# Tuning a nanobody against a Bacteroidota phosphatidylinositol kinase

The target was a phosphatidylinositol kinase from Bacteroidota, possibly a single domain of it. The site lay mostly on strands near the two ends of the chain, with adjoining loops and a little helix.

Target sequence: MRKAIVYCHDTEAGLLEESTPGRGYTFTYDKQYMMDRTHDPVSLTMPFREEPYQSGYLFPVFTNMLPEGANRKIVCRSWRLDEKDFFGLLLKIATHDTIGAITVKEVES

Starting nanobody (VHH): QLQLVESGGGLVQAGGSMRLSCAASRNIDTYNLGWHRQAPGKQRELVAKIDELYTNYADSVKGRFTISRDNTKNTVYLQMNSLKVEDTAVYYCAAWRNVLEEEYWGQGTQVTVSS

Predicted structure:
């Protein structure tokens, strides 16, 4: 099981969890983050709610941040990552704000 | 668990400066960090906090105190300048993560400002 804190504009927005590698993902918004009316959801497809979001695959808001095609192969080769390990890729690339407001940092296990 | 140990406190003359350090037992990259203080007979109060990009200070210390962090050394600092007798307190380091409902505290370090 791997966990990561998801930040939106450098504010704790929620917790992303991988229960089974490549197959089980949960995203839970931080309650305080949702209560502040100045904050936006991480995605239009994931509006604020208290119940966790669950998916068999990594949520599109995160997979859309990943490199594709030739760039993906280059990045995976450079970091010695499995191209199918989307969560692992996310942890490597989402450590800096590049485009948009979302960054992700792994919680130590 | 995360352990926090403060150091750098002691006796200082009013108008002087002092730097507090807080060493963490492991990586602090994902933590919000702060300094609180408790003067005799008073409630513990937040002095300064730092998340990844933003700092906030109590009004009573703005312009005089500076919080900073060094993630490579797992350490947070409080630089205290233009110290006043009113700054006399036990200073506590804190680390927390809201999404995980985690909060850790150091044992405190005494700062005494003499007139």
């Amino acid at each position: 099981m791997r966990k990561a804190i998801v930040y939106c504009h450098d504010t704790e927005a929620g917790l992303l969890e991988e229960s089974t590698p490549g197959r089980g993902y949960t995203f839970t918004y931080d309650k305080q983050y949702m209560m502040d009316r100045t904050h936006d959801p991480v995605s239009l497809t994931m509006p604020f709610r208290e119940e966790p979001y669950q998916s068999g695959y990594l949520f599109p808001v995160f997979t859309n941040m990943l490199p594709e095609g030739a760039n993906r192969k280059i990045v995976c080769r450079s970091w010695r990552l499995d191209e199918k390990d989307f969560f692992g890729l996310l942890l490597k690339i989402a450590t800096h704000d590049t485009i948009g407001a979302i960054t992700v940092k792994e919680v130590e296990s | 668990q995360l352990q926090l140990v403060e150091s750098g406190g002691g006796l200082v003359q009013a108008g002087g400066s002092m730097r507090l350090s807080c060493a963490a037992s492991r990586n602090i990259d994902t933590y919000n960090l702060g300094w609180h203080r408790q003067a005799p007979g008073k409630q513990r109060e937040l002095v300064a906090k730092i998340d990844e990009l933003y700092t906030n200070y109590a009004d009573s210390v703005k312009g005089r105190f500076t919080i900073s962090r060094d993630n490579t050394k797992n350490t947070v600092y409080l630089q205290m300048n233009s110290l006043k007798v009113e700054d006399t307190a036990v200073y506590y380091c804190a680390a927390w993560r809201n999404v995980l409902e985690e909060e850790y505290w150091g044992q405190g370090t005494q700062v005494t400002v003499s007139s």

All structures and binding effects here were predicted by computation, and none was measured. Numbering runs sequentially along each chain rather than following an antibody scheme.

Initially, the binder's CDR1 met target Glu12, Lys105 and Glu108, CDR2 lay by target Asp10 and Lys105, and CDR3 covered target Ile5, Glu12, Leu15 and Val107. Each variant was built on and compared with the reference, meaning the best design so far.

## 1. Asp29 to Glu

For Asp29 to Glu, the predicted verdict was detrimental. In CDR1, Asp29 had made a backbone hydrogen bond to target Lys105. Glutamate kept the charge and added a methylene, but the variant could not be placed reliably, so the cause stayed unclear.

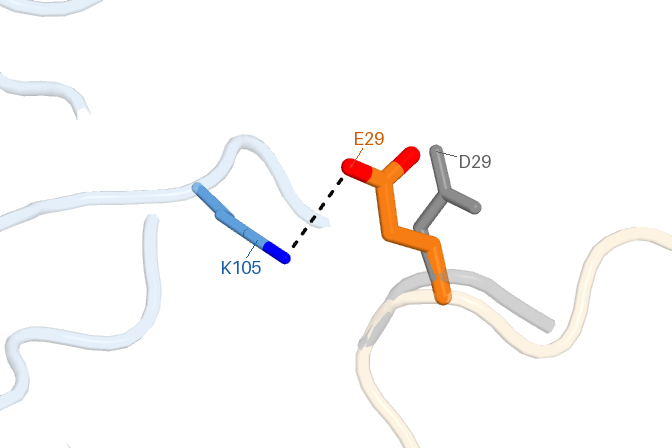
Asp29 to Glu beside target Lys105, with the old side chain gray, the new one orange and target residues blue. Only one of the repeated predictions is pictured each time, with dashes for its possible hydrogen bonds; a bond that most other predictions lack is treated as absent in the text.

## 2. Thr30 to Gln and Leu100 to Val

With Thr30 to Gln and Leu100 to Val, the binder was predicted to grip the target worse. Thr30 in CDR1 had rested against target Lys105, and Leu100 in CDR3 against target Leu15 and Val107. No trustworthy binding geometry emerged, and neither mutation could be blamed individually.

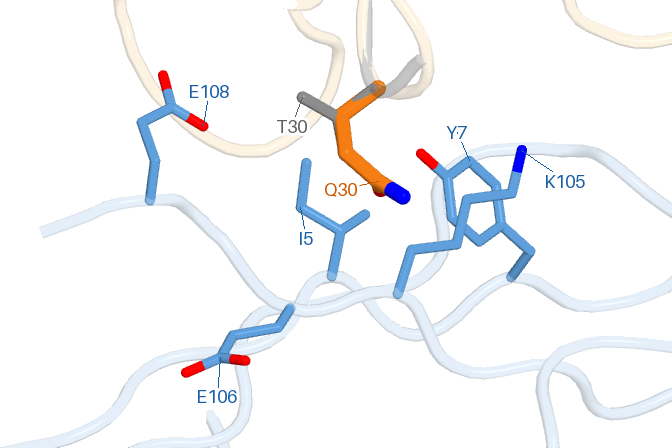
Thr30 to Gln, overlaid on the reference pose, near target Ile5, Tyr7 and Lys105.

## 3. Thr30 to His and Tyr31 to Arg

With Thr30 to His and Tyr31 to Arg, the modelled association seemed to deteriorate. Thr30 had leaned on target Lys105, while Tyr31 had only grazed target Glu108. Positive charge near that lysine may have been unwelcome, but the new arrangement was too uncertain to tell.

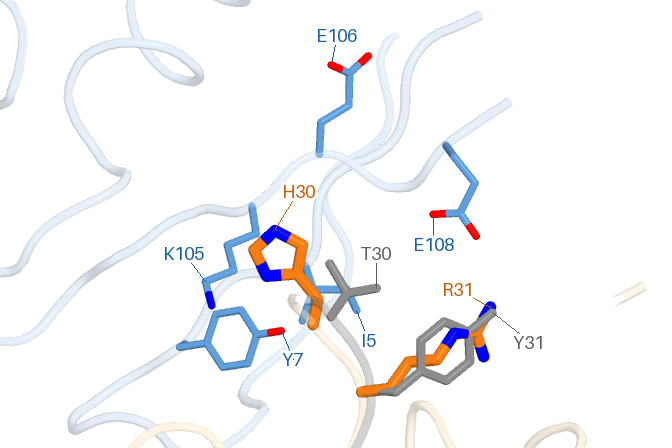
Thr30 to His and Tyr31 to Arg, overlaid on the reference pose, near target Tyr7, Lys105 and Glu108.

## 4. Glu52 to Gly

With Glu52 to Gly, the binder appeared in the prediction to bind far more tightly. Glu52 in CDR2 had formed a salt bridge with target Lys105, but it also sat close to the negative charge of target Asp10. Glycine gave up both interactions and merely brushed that aspartate. Binder Tyr54 gained a hydrogen bond to the backbone of target His9, and binder Asn98 settled against target Glu12.

My reading was that relieving the repulsion and making room outweighed the lost salt bridge. This variant became the reference.

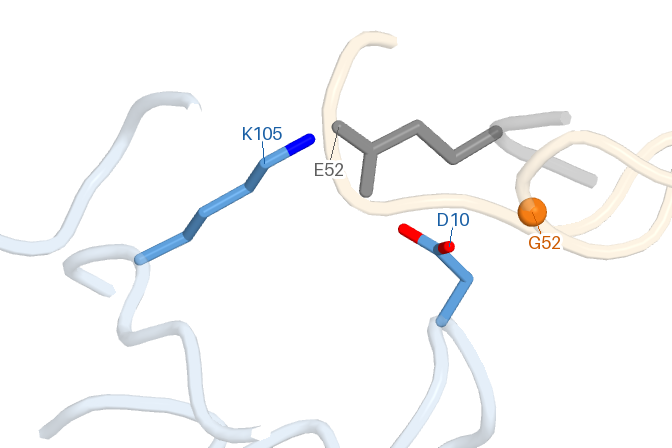
Glu52 to Gly, with target Asp10 and Lys105.

## 5. Asp29 to Ser and Gly52 to Tyr

I'd call Asp29 to Ser with Gly52 to Tyr a heavy loser for predicted binding. Asp29 had been in only faint contact with target Lys105, as had Gly52 with target Asp10. An aromatic ring might have crowded CDR2, but with two mutations and no dependable pose, that remained a guess.

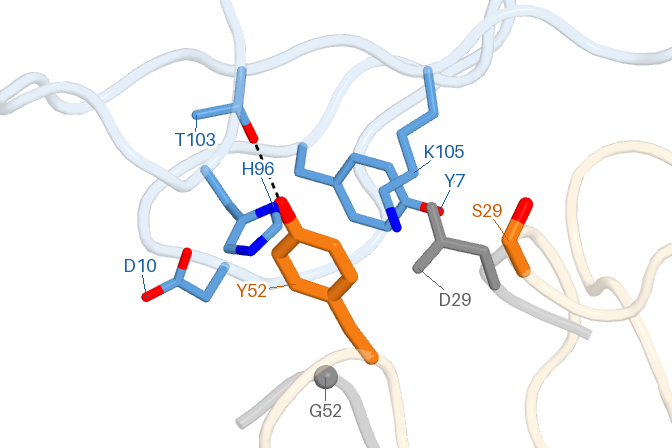
Gly52 to Tyr and Asp29 to Ser, with target Tyr7, Asp10 and Lys105.

## 6. Asn98 to Arg

The computed verdict on Asn98 to Arg was beneficial. Asn98 in CDR3 had touched target Glu12 and hydrogen-bonded to it through both backbone and side chain. Arginine kept the backbone bond and the packing, reached target Gln32, and formed salt bridges with target Glu12 and Asp30. A long, positive side chain apparently suited this pair of acids. Arg98 joined Gly52 in the reference.

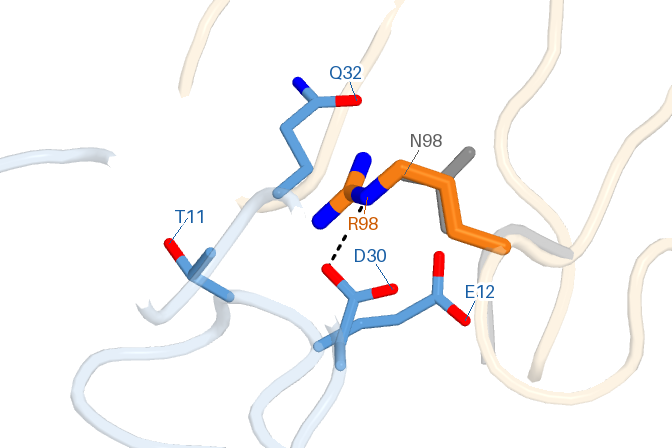
Asn98 to Arg, with target Glu12, Asp30 and Gln32.

## 7. Arg98 to Tyr

With Arg98 to Tyr, the modelled binder gripped the target worse. Tyrosine still lay against target Glu12 and kept the backbone bond, but both salt bridges and the contact with target Gln32 disappeared. Binder Thr30 also lost a backbone hydrogen bond to target Tyr7. Bulk seemed a poor substitute for charge.

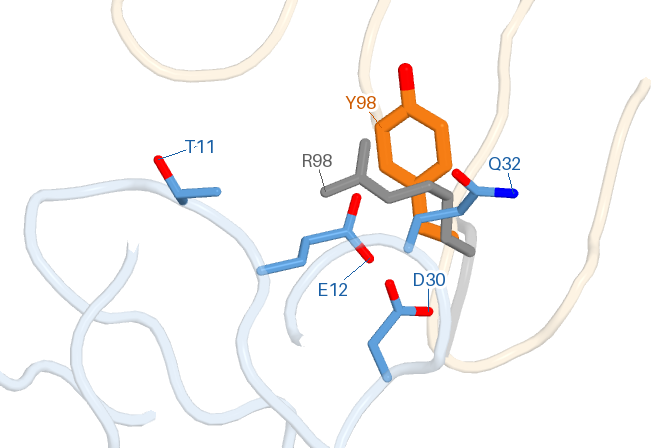
Arg98 to Tyr, with target Glu12, Asp30 and Gln32.

## 8. Arg98 to Thr

With Arg98 to Thr, the predicted association deteriorated. Threonine hydrogen-bonded to target Glu12 and Asp30, the same acids that arginine had engaged, but neutral bonds were probably worth less than salt bridges here. It also fell short of target Gln32, and binder Val99 came away from target Leu15.

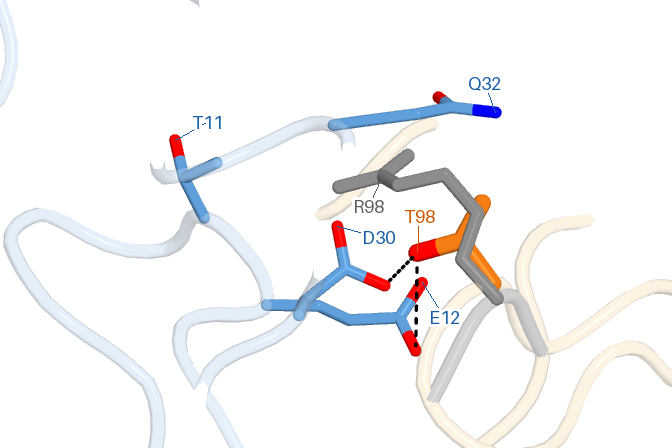
Arg98 to Thr, with target Glu12, Asp30 and Gln32.

## 9. Arg97 to Lys

With Arg97 to Lys, the binder was expected to bind far less tightly. Arg97 in CDR3 had packed against target Ile5, whereas lysine only skimmed target Ile5, Tyr7 and Glu12. Some packing appeared elsewhere, but binder Asp29 lost the salt bridge it had by then formed with target Lys105, and binder Leu100 left target Leu15. Since the charge was unchanged, arginine's reach and flat guanidinium group probably mattered.

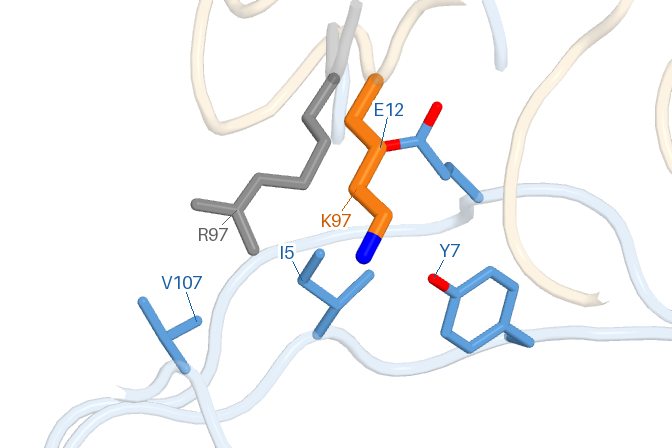
Arg97 to Lys, with target Ile5, Tyr7 and Glu12.

## 10. Arg98 to Ala

I'd call Arg98 to Ala a big loser for computed binding. Of this position's contacts, only the backbone hydrogen bond to target Glu12 survived. The drop exceeded those for tyrosine and threonine, plausibly because alanine offered neither the packing of one nor the side-chain hydrogen bonds of the other.

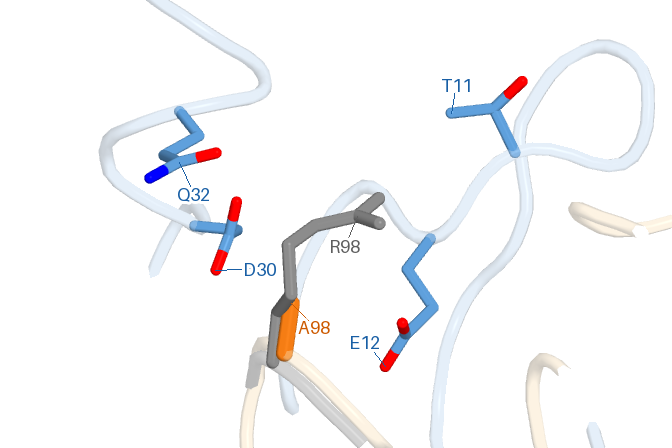
Arg98 to Ala, with target Glu12, Asp30 and Gln32.

## 11. Thr30 to Tyr

Thr30 to Tyr came out as detrimental in the prediction. Tyrosine kept threonine's backbone bond to target Tyr7 and its contact with target Lys105. It added packing against target Tyr7 and His96, plus a hydrogen bond to the latter's backbone. However, binder Asp29 lost its salt bridge to target Lys105, and binder Leu100 lost target Leu15. Accommodating the ring may have cost more elsewhere than it earned locally.

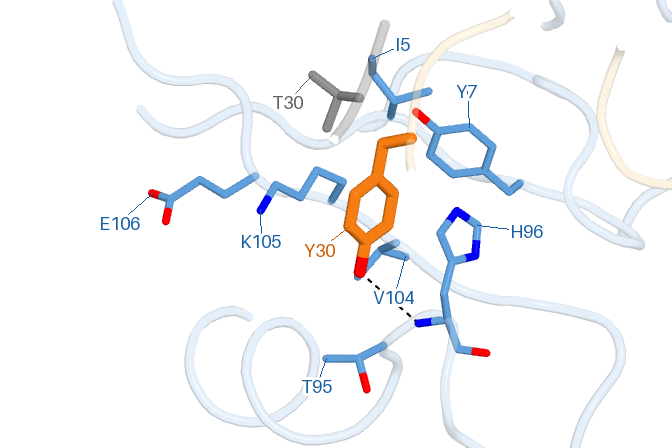
Thr30 to Tyr, with target Tyr7, His96 and Lys105.

## 12. Asn32 to Asp

With Asn32 to Asp, the predicted grip was far worse. Asn32 in CDR1 had hydrogen-bonded to target Glu12, and aspartate put a negative charge beside that carboxylate instead. Binder Arg98 lost its salt bridge to the same glutamate. Repulsion was the likely cause, and new salt bridges from binder Arg26 and Arg97 to target Glu108 did not compensate.

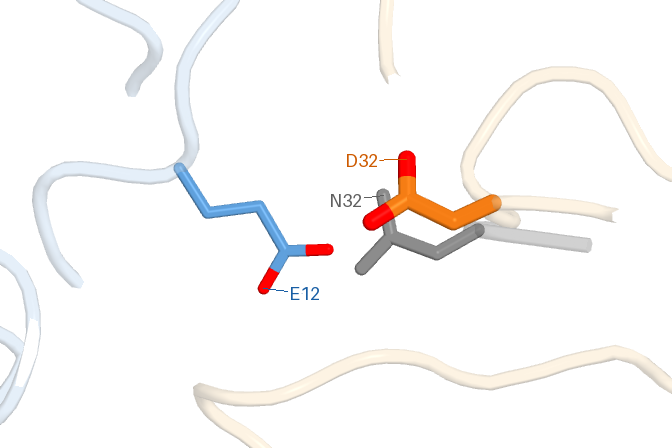
Asn32 to Asp, with target Glu12.

## 13. Asp51 to Glu

With Asp51 to Glu, the modelled association seemed to hold. Asp51 in CDR2 had no consistent partner on the target, and glutamate scarcely reached target Asp10. With the same charge and so little contact, there was presumably little to gain or lose. The reference kept Asp51.

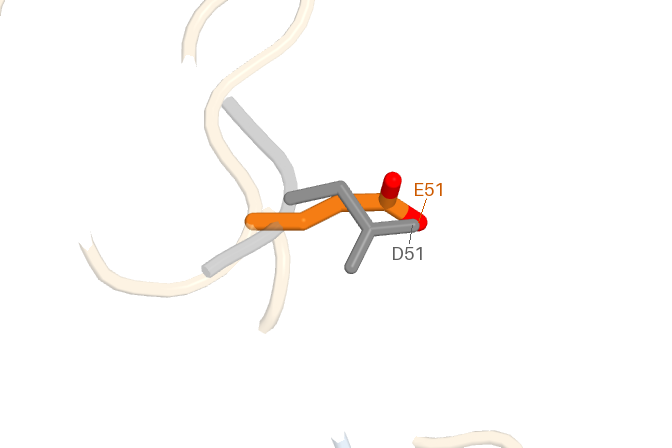
Asp51 to Glu, with no target residue close enough to be drawn.

## 14. Leu100 to Phe

With Leu100 to Phe, the binder appeared in the model to bind far less tightly. Phenylalanine retained leucine's contacts with target Leu15 and Val107 and added target Lys3 and Ile5. Meanwhile, binder Asp29 and Thr30 stopped packing against target Lys105, and Thr30 lost its bond to target Tyr7. The larger side chain may have levered CDR1 away.

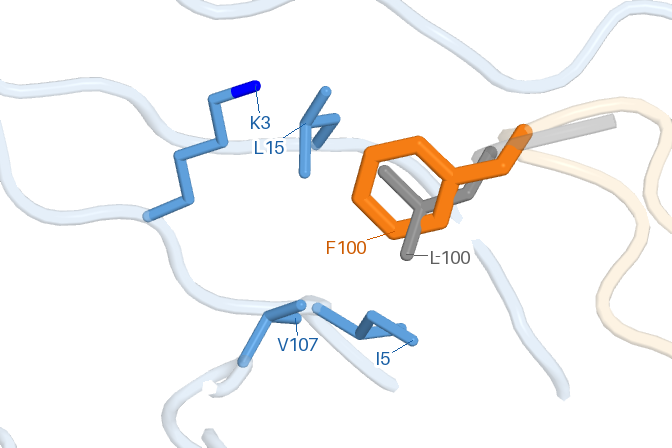
Leu100 to Phe, with target Lys3, Ile5, Leu15 and Val107.

## 15. Arg97 to Leu

I'd call Arg97 to Leu a loser for predicted binding. Leucine kept the packing against target Ile5 and added target Glu12, but the binder shifted. CDR1 picked up target His96 while binder Asp29 lost target Lys105 and binder Leu53 lost target Asp10. Leucine cost less than lysine had, suggesting that covering target Ile5 mattered more than charge alone.

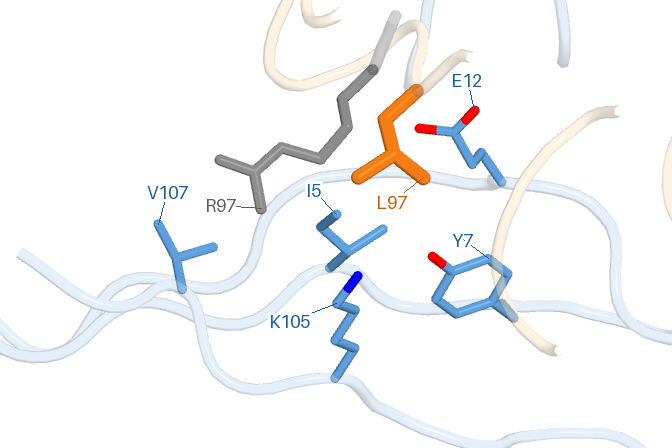
Arg97 to Leu, with target Ile5, Tyr7, Glu12 and Lys105.

## 16. Asp29 to Glu and Leu53 to Gly

For Asp29 to Glu with Leu53 to Gly, the computed verdict was beneficial. Leu53 had rested against target Asp10. Glycine instead made a backbone-to-backbone hydrogen bond with it, and binder Tyr54 gained packing there too. Glu29 lost the salt bridge and hardly met target Lys105, binder Thr30 lost its bond to target Tyr7, and binder Asp51 came near the like charge of target Glu12.

A closer CDR2 fit was a plausible explanation, especially as Glu29 alone had fared worse in the starting design. Gly53 was never tested alone, though, so the gain belonged to the pair. Both were carried forward.

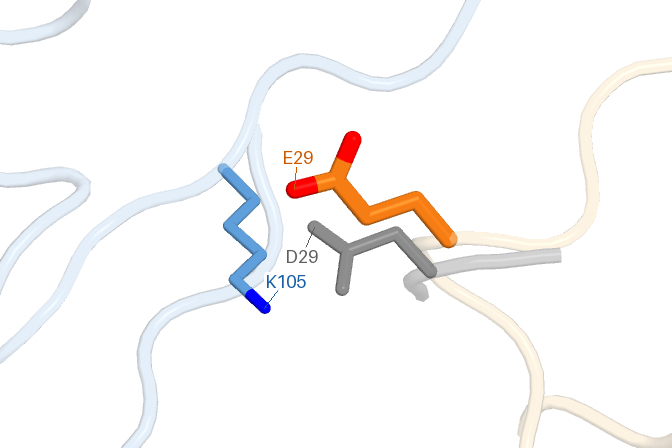
Asp29 to Glu, with target Lys105.

## 17. Asn32 to Met

With Asn32 to Met, the binder was predicted to grip far worse. Methionine lost the hydrogen bond to target Glu12 and found no lasting contact of its own. Despite some gains elsewhere, binder Gly53 and Tyr54 lost their bonds to the backbone of target Asp10 and His9. Together with the aspartate result, this suggested that the position needed a hydrogen-bond donor.

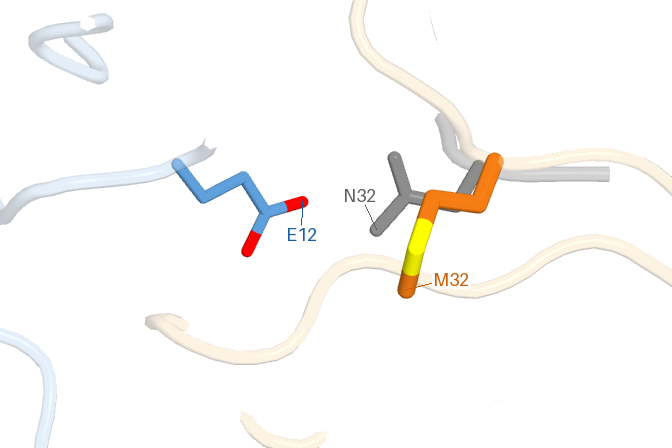
Asn32 to Met, with target Glu12.

## The final design and what this target wants

Variant 16 was the best overall, with far better predicted binding than the start. It carried Asp29 to Glu, Glu52 to Gly, Leu53 to Gly and Asn98 to Arg.

Final sequence: QLQLVESGGGLVQAGGSMRLSCAASRNIETYNLGWHRQAPGKQRELVAKIDGGYTNYADSVKGRFTISRDNTKNTVYLQMNSLKVEDTAVYYCAAWRRVLEEEYWGQGTQVTVSS

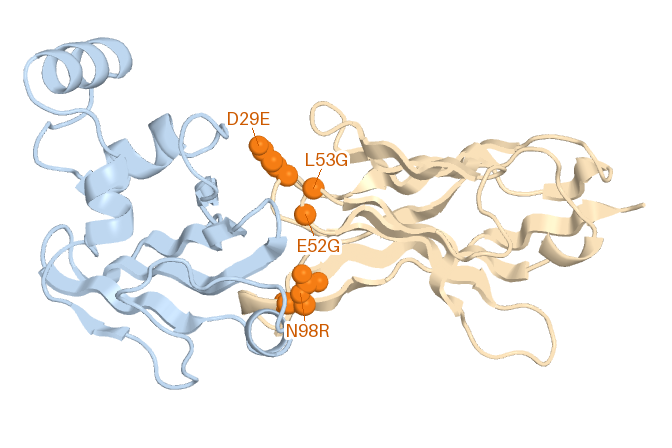
The final complex, with the target pale blue, the binder pale orange and side chains that differ from the start as orange spheres.

The predictions favored donors and positive charge facing the target's acids: binder Asn32 for target Glu12, and binder Arg98 spanning target Glu12 and Asp30. In CDR2 they favored glycine at 52 and, alongside Glu29, at 53, with Gly53 and Tyr54 bonding to the backbone of the target's His9–Asp10 loop. Binder Arg97, Val99 (never varied) and Leu100 covered the hydrophobic patch of target Ile5, Leu15 and Val107.

On the binder, the predictions disfavored acids at 32 and 52, methionine at 32, aromatic rings at 30 and 100, and every replacement tried for Arg97 or Arg98. Extra local contacts were a poor guide when they came with losses elsewhere in the interface.